A binder for this 14-3-3 domain-containing protein faces a site of mixed chemistry, where basic residues, exposed hydrophobic side chains and an acidic tail all offer potential partners. Proteins of this family recognize phosphorylated peptides in an amphipathic groove.

Target sequence: MTTEDKVEKAKLAEQMERYDDMAKLMKEATESKKGDKVDLTSEERNLLSVAYKNVVGARRASWRVVSALEQKHEGTEDKKLAIEEYRKKIEKELIDICDVVLNLLEQFLIKKSDDPDTDQSNGAEGQIFYLKMKGDYLRYKAEVASSPSKDEIIEQSELSYKKALDLSNKELAPTHPIRLGLALNFSVFYYEIKNAPDQACKLAKKAFDDSISELDTLKEDSYKDSTLIMQLLRDNLTLWTSTSGDDEDEDEKQ

Starting design, a 90-residue helical minibinder: QLEEALYRLREVLKRVRAILEKYKDSLGPEIINYKAQVEKADRRFNRKMNKVLKNPGDPEAREKIARVIERYVRDLDLAIEKFEYLKEML

Co-folded model of the target and the binder:
């Protein structure tokens, strides 16, 4: 089966909401590009990301439920034991999924060379995407990690996000959806994982302000995504600063 | 028209309530944002509707009510869109 056939089947799997199939197909498509000369296209990157986000997302949702049940300390001893067994099972599945993604990123997608002549397939944009994705999946591992490994996982997540941020500041416009999405996820990392709300706010505010200052760099084919992410950055700033509910003024139109 | 606005309002409220019920025990950032956006939309809607209802004899009352409802529907649709985007991206 060709790489193109795998990609087409992955699109079908998405329509059917068969995300396990979709993820396997996109993993195989990625591995089939083993030659260093060909990167994933933007479409293929997005399909890979959607597939694994849904697969890991199911475990993240289950983990939040089982974790909440465990915190209640309610029920019979048999029920408490079943809850603990499920939490461990869910955590193992979640970690295994993240490790599959992290291995794909390290072995096939993230380039080790600092070659300034960069990649043939829009190199910088792809590398920023993959470094952000590495940060994301390390963050998911950190959400369920226990000491002593948790600090190392957090450190590696932060490092990957920082590399992505530095490259995005050099290579992408402030309104680019990948740059904005990176800022959104990295700011959430500071707030939720590192418990550093000041760093979270600083990062989100800078990304928002920079995008406003160069708003004329918005592109027709992506301005909806960009403006939505800008709004989400603003929403988080409002939530994280705990100011009283300030309404935006009334709409002008119609 | 007012009837169309009311129909759309009923449809979006079904979606809003379904998300709130499905995620009522979640603490994820996507549901925290969602609840905040819905509460903001509710406050704006109540304020604007109260203003319109102060003058019940206004011959344009029907149109003004429809406009307030239409904005509320847009606010709630946006809250849902942000929720789905965050759920996918974070």
């Amino acid at each position: 089966m060709t790489t193109e056939d795998k990609v087409e089947k992955a699109k079908l799997a998405e329509q059917m909401e068969r995300y396990d199939d979709m993820a396997k197909l996109m993993k195989e498509a990625t591995e089939s590009k083993k030659g260093d000369k060909v990167d994933l296209t933007s479409e293929e990157r997005n399909l890979l990301s959607v597939a694994y986000k849904n697969v890991v997302g199911a475990r993240r949702a289950s983990w939040r439920v089982v974790s909440a049940l465990e915190q209640k300390h309610e029920g019979t001893e048999d029920k408490k034991l079943a809850i603990e067994e499920y939490r461990k099972k869910i955590e193992k599945e979640l970690i295994d999924i993240c490790d599959v993604v992290l291995n794909l990123l390290e072995q096939f997608l993230i380039k080790k060379s600092d070659d300034p002549d960069t990649d043939q397939s829009n190199g910088a944009e792809g590398q920023i995407f993959y470094l952000k994705m590495k940060g994301d999946y390390l963050r998911y591992k950190a959400e369920v990690a226990s000491s002593p490994s948790k600090d190392e996982i957090i450190e590696q997540s932060e490092l990957s996000y920082k590399k992505a941020l530095d490259l995005s500041n050099k290579e992408l416009a402030p309104t680019h959806p990948i740059r904005l999405g990176l800022a959104l996820n990295f700011s959430v990392f500071y707030y939720e994982i590192k418990n550093a709300p000041d760093q979270a706010c600083k990062l989100a505010k800078k990304a928002f302000d920079d995008s406003i200052s160069e708003l004329d760099t918005l592109k027709e084919d992506s301005y909806k995504d960009s403006t939505l992410i800008m709004q989400l950055l603003r929403d988080n700033l409002t939530l994280w600063t705990s100011t009283s509910g300030d309404d935006e003024d009334e709409d002008e139109k119609q | 028209q007012l009837e169309e606005a009311l129909y759309r309002l009923r449809e979006v409220l079904k979606r809003v309530r379904a998300i709130l019920e499905k995620y009522k025990d979640s603490l994820g950032p996507e549901i925290i944002n969602y609840k905040a956006q819905v509460e903001k939309a509710d406050r704006r809607f109540n304020r604007k509707m109260n203003k319109v209802l102060k003058n019940p004899g206004d011959p344009e009352a029907r149109e003004k009510i429809a406009r307030v409802i239409e904005r509320y529907v847009r606010d709630l649709d946006l809250a849902i869109e942000k929720f789905e985007y965050l759920k996918e991206m974070l």

All structures and binding effects described here are computed, and none has been measured. Mutations always refer to the binder, and each trial modifies the best design so far, initially the starting design.

Trial 1 makes I32V and K40R in helix 2, where I32 grazes target L239 and K40 grazes target D246 and E248. With these mutations, binding is likely to be comparable, and neither is kept. R40 pairs with target E250, while binder Y85 loses its packing on target L232, so gain and loss may cancel.

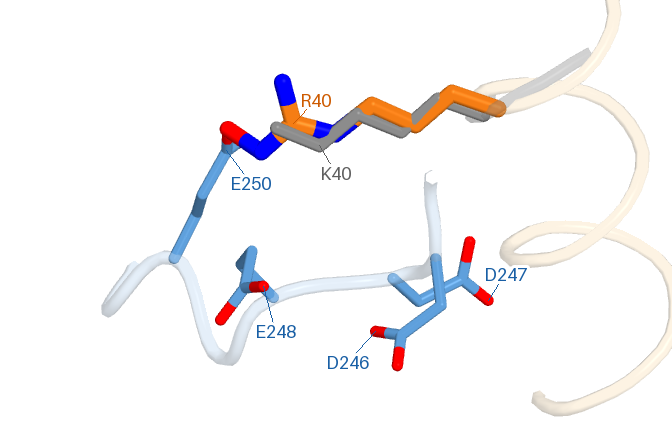
K40R near target D246, D247, E248 and E250, with the old side chain gray, the new one orange and target residues blue. These views use one predicted model apiece and draw its polar contacts as dashes; the discussion ignores those that don't recur across predictions.

Trial 2 makes K51R in helix 2 and K87L in helix 3, replacing lysines without stable target contacts. Upon mutation, the complex is predicted to form more readily, and both are kept. R51 only brushes target Q254 and L87 finds no lasting partner, so the contacts do not explain the gain.

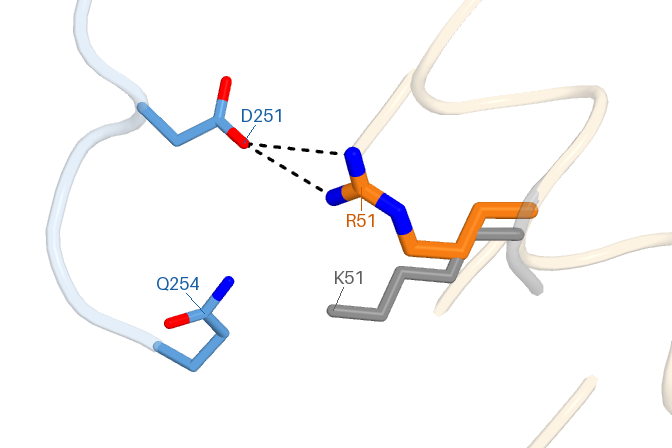
K51R near target D251 and Q254.

Trial 3 makes R71K and L90K. R71, in helix 3, pairs with target E252. The C-terminal L90 packs against target N185 and V188, and its backbone hydrogen-bonds to target R60, R139 and Y140. The mutations strongly disfavor predicted binding and are discarded. No reliable binding mode emerges. A lysine beside the target's arginines is plausibly repelled, although the two changes are not separated.

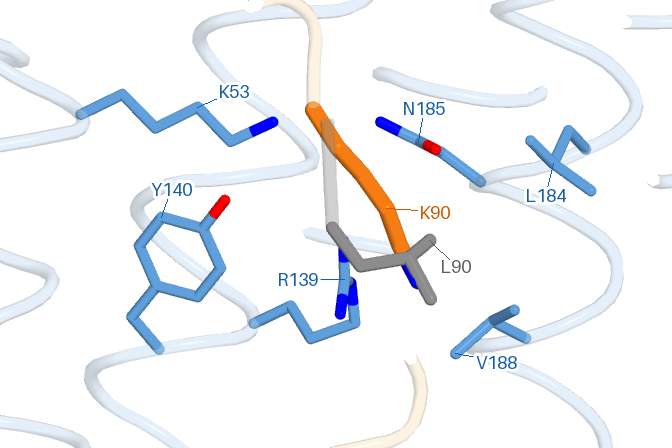
L90K with target K53, R139, Y140, L184, N185 and V188.

Trial 4 makes S26D and N33L. S26, in a loop, grazes target R64, and N33, in helix 2, hydrogen-bonds to target D235. If both are made, binding is likely to be better, and they are carried forward. D26 forms a salt bridge with target R64, L33 packs against target D235 and L239, and binder P29 settles on target V188 and E192. Charge pairing and nonpolar burial apparently outweigh the lost hydrogen bonds, including those from the binder backbone at 88 and 89 to target K53.

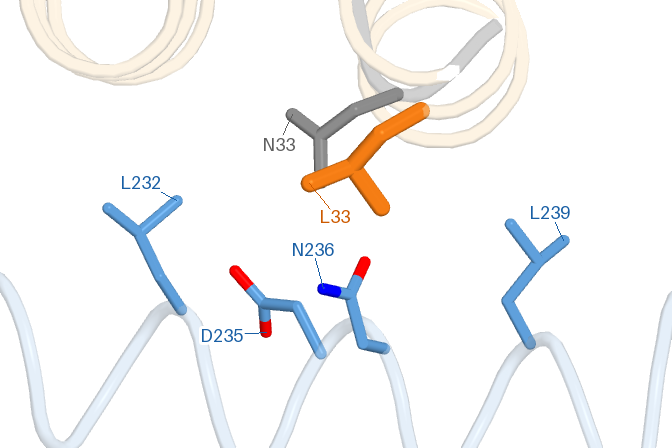
N33L with target L232, D235, N236 and L239.

Trial 5 makes Q37L and M89H. Q37, in helix 2, hydrogen-bonds to target D235, while M89, ending helix 3, rests on target G181 and L184 and binds target N185 through its backbone. The modelled complex forms more readily, and both are retained. L37 packs on target D235, H89 keeps only the backbone bond, and binder E81 now meets target L228. A more continuous nonpolar face beside binder L33 may help, but neither mutation can be credited alone.

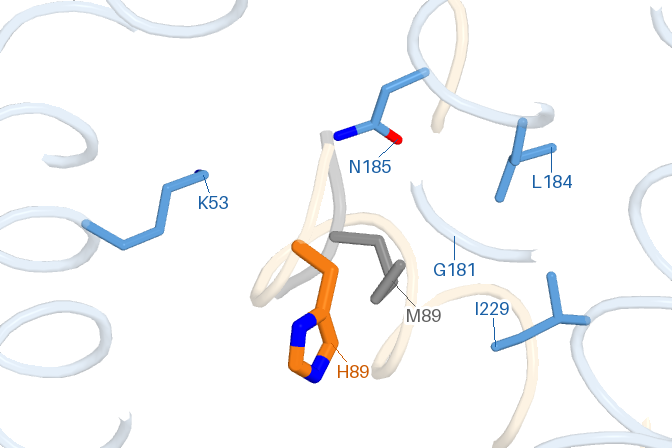
M89H with target K53, G181, L184, N185 and I229.

Trial 6 makes D25Y and K40R. The loop residue D25 lightly touches target R64, A68 and K72, and K40 now pairs with target E250. The mutations have a neutral influence on predicted binding and are dropped. Y25 packs on target V65, and R40 switches to target D235, probably an even exchange of salt bridges.

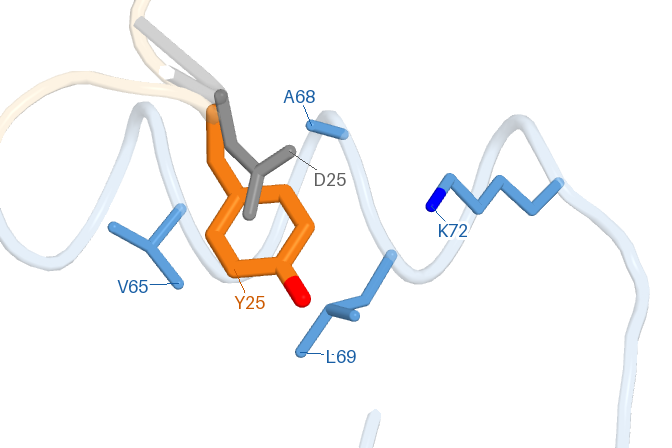
D25Y near target V65, A68, L69 and K72.

Trial 7 makes P29R and E88K. P29, in helix 2, rests on target E192, and E88, in helix 3, grazes target K53. With both made, binding is likely to be poorer, and neither is kept. R29 forms a salt bridge with target E192, but binder E30 loses its own with target R64. Added positive charge near target R64 and K53 may be responsible.

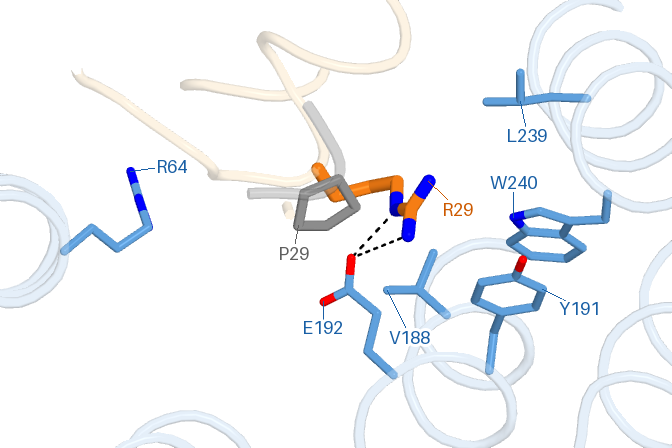
P29R with target R64, V188, Y191, E192, L239 and W240.

Trial 8 combines D25Y, again at the loop position skimming target R64, A68 and K72, with D42N, at a helix 2 position lacking a stable partner. The complex is expected to form as readily, and both are set aside. Y25 again lies on target V65 and N42 stays unengaged, suggesting that this peripheral packing adds little.

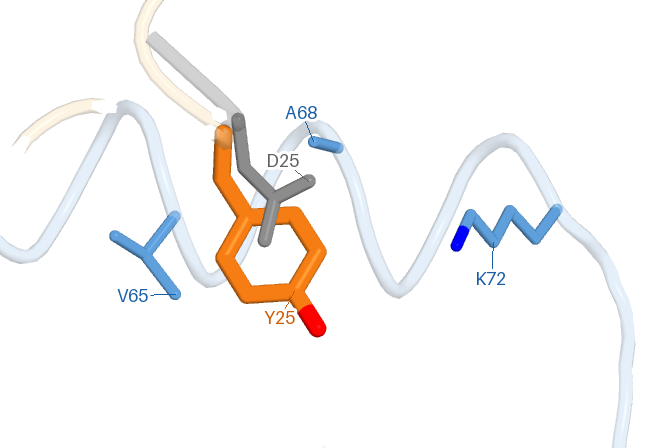
D25Y near target V65, A68 and K72.

Trial 9 makes R8E and K48R. R8, in helix 1, has no persistent target contact, while K48, in helix 2, pairs with target E252. Their computed influence on binding is neutral, and they are not adopted. E8 remains free and R48 pairs with target D251, so the acidic tail seems to accept either cation.

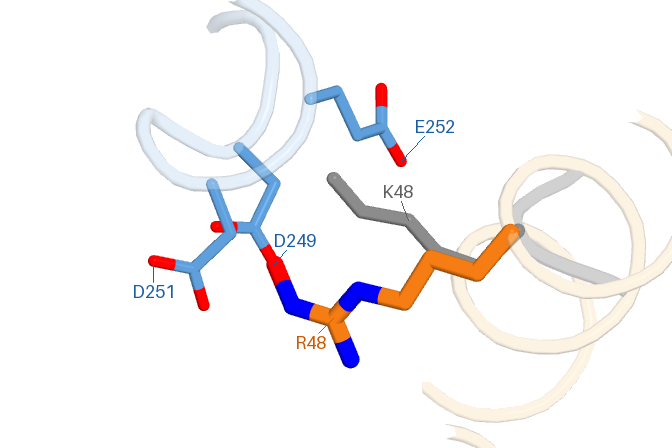
K48R near target D249, D251 and E252.

Trial 10 makes L33M and E88Q, where L33 covers target D235 and L239 and E88 grazes target K53. If these are made, binding is likely to be comparable, and the best design so far stands. M33 also reaches target N236, Q88 remains marginal, and binder L90 loses its bond to target R60. Methionine appears to supply much the same nonpolar surface as leucine.

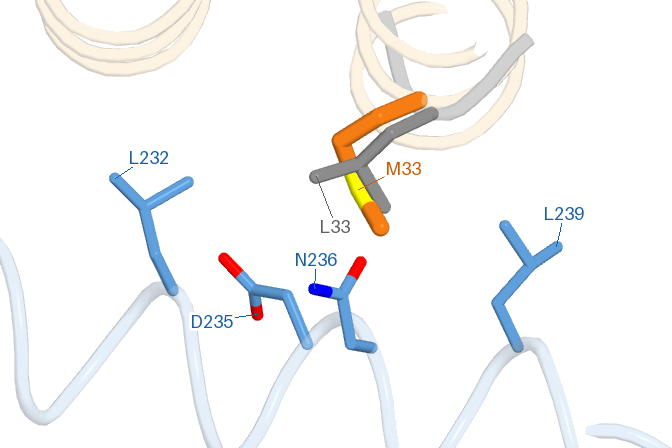
L33M with target L232, D235, N236 and L239.

Trial 11 makes R71K and K82Y in helix 3. R71 pairs here with target D251. K82 lies along target L228, Q231 and L232, hydrogen-bonds to Q231 and forms a salt bridge with target D235. Upon mutation, the complex is predicted to form less readily, and both are rejected. Y82 preserves the packing and hydrogen bond but not the salt bridge, K71 loses hold of the tail, and binder L90 releases target R60. The missing charge pairs are the likely cost.

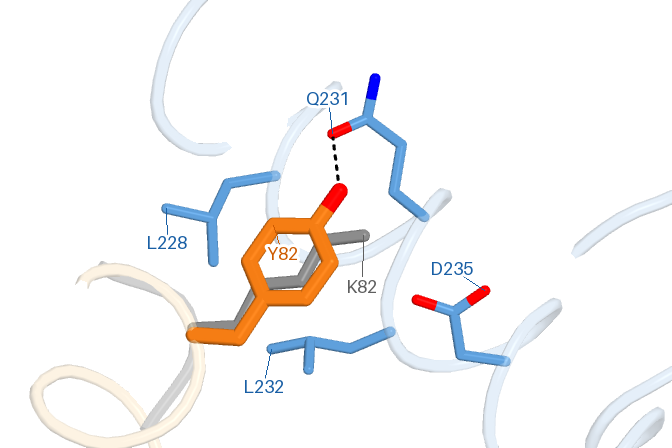
K82Y with target L228, Q231, L232 and D235.

Trial 12 makes L33K and L90V. L33 sits on target D235 and L239, and L90 sits on target N185 and V188 with its backbone bound to target R60, R139 and Y140. The mutations strongly disfavor modelled binding and are discarded. K33 hydrogen-bonds to target N236 but leaves L239, and V90 gains target L184 but loses R60. Packing by binder D26, P29 and L37 also disappears. A charge on the nonpolar face, a shorter terminal side chain, or both may unseat the binder.

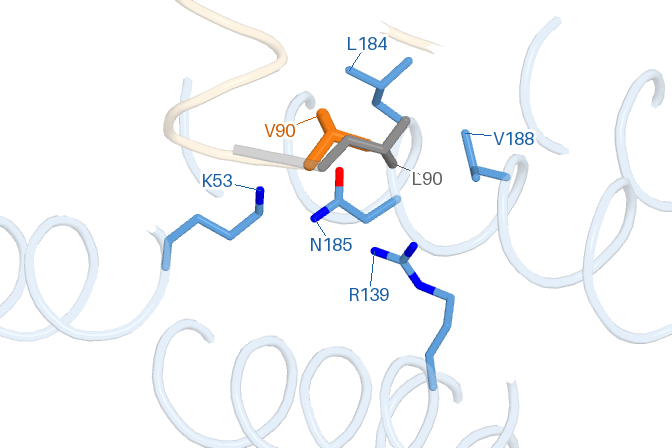
L90V with target K53, R139, L184, N185 and V188.

Trial 13 makes L37V and H89N, where L37 packs on target D235 and the H89 backbone binds target N185. With these changes, binding is likely to be comparable, and neither is kept. Both contacts persist, which may explain the tolerance, while binder L33 gains target N236 and binder L90 loses target R60.

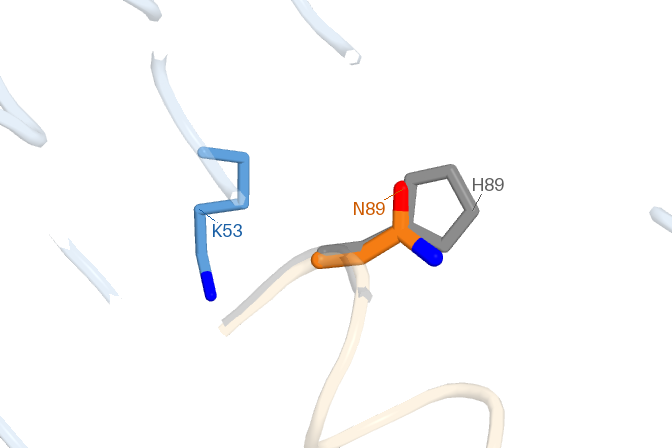
H89N near target K53.

Trial 14 makes R47K and Y85W. R47, in helix 2, pairs with target D249, and Y85, in helix 3, covers target L228, I229 and L232. The complex is predicted to form as readily, and both are dropped. W85 extends to target L184, perhaps offsetting the loss of the salt bridge at binder position 47 and of the bond between binder L90 and target R60.

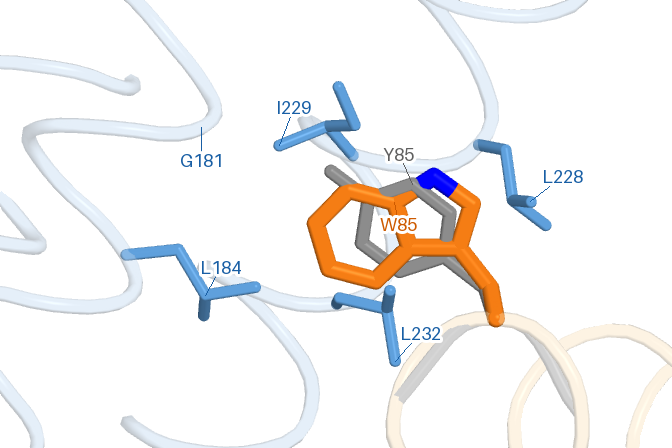
Y85W with target G181, L184, L228, I229 and L232.

The best design overall comes from trial 5 and carries S26D, N33L, Q37L, K51R, K87L and M89H. Its interface is modelled with confidence, and its predicted binding is far better than that of the starting design.

Final sequence: QLEEALYRLREVLKRVRAILEKYKDDLGPEIILYKALVEKADRRFNRKMNRVLKNPGDPEAREKIARVIERYVRDLDLAIEKFEYLLEHL

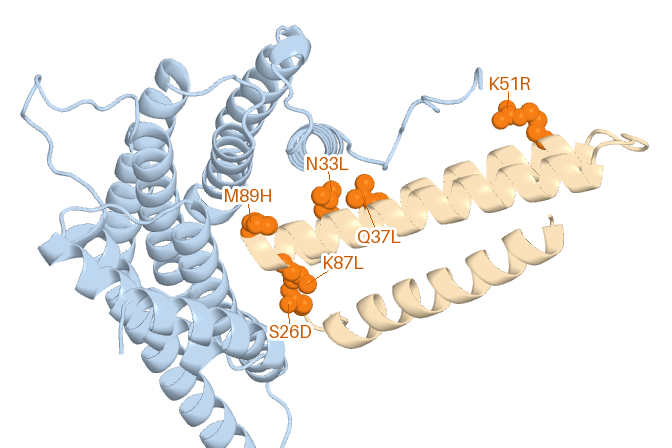
The whole final complex, with the target pale blue, the binder pale orange and side chains that differ from the start shown as orange spheres.

The predictions favor a binder ending in leucine at position 90, packed on target N185 and V188, with its backbone engaging target R139, Y140 and, less consistently, R60. Along the target surface from L228 to L239, they favor leucine or methionine at binder position 33, leucine or valine at 37, an aromatic residue at 85, leucine at 86, and a lysine at 82 that reaches target D235. Acidic binder residues at 26 and 30 suit target R64, and basic ones at 40, 43, 47, 48 and 71 complement the acidic tail.

Because mutations come in pairs, the cautions are provisional. The predictions argue against lysine or valine at binder position 90, lysine at 33, added positive charge at 29 and 88, and giving up the salt bridges at 71 and 82 together.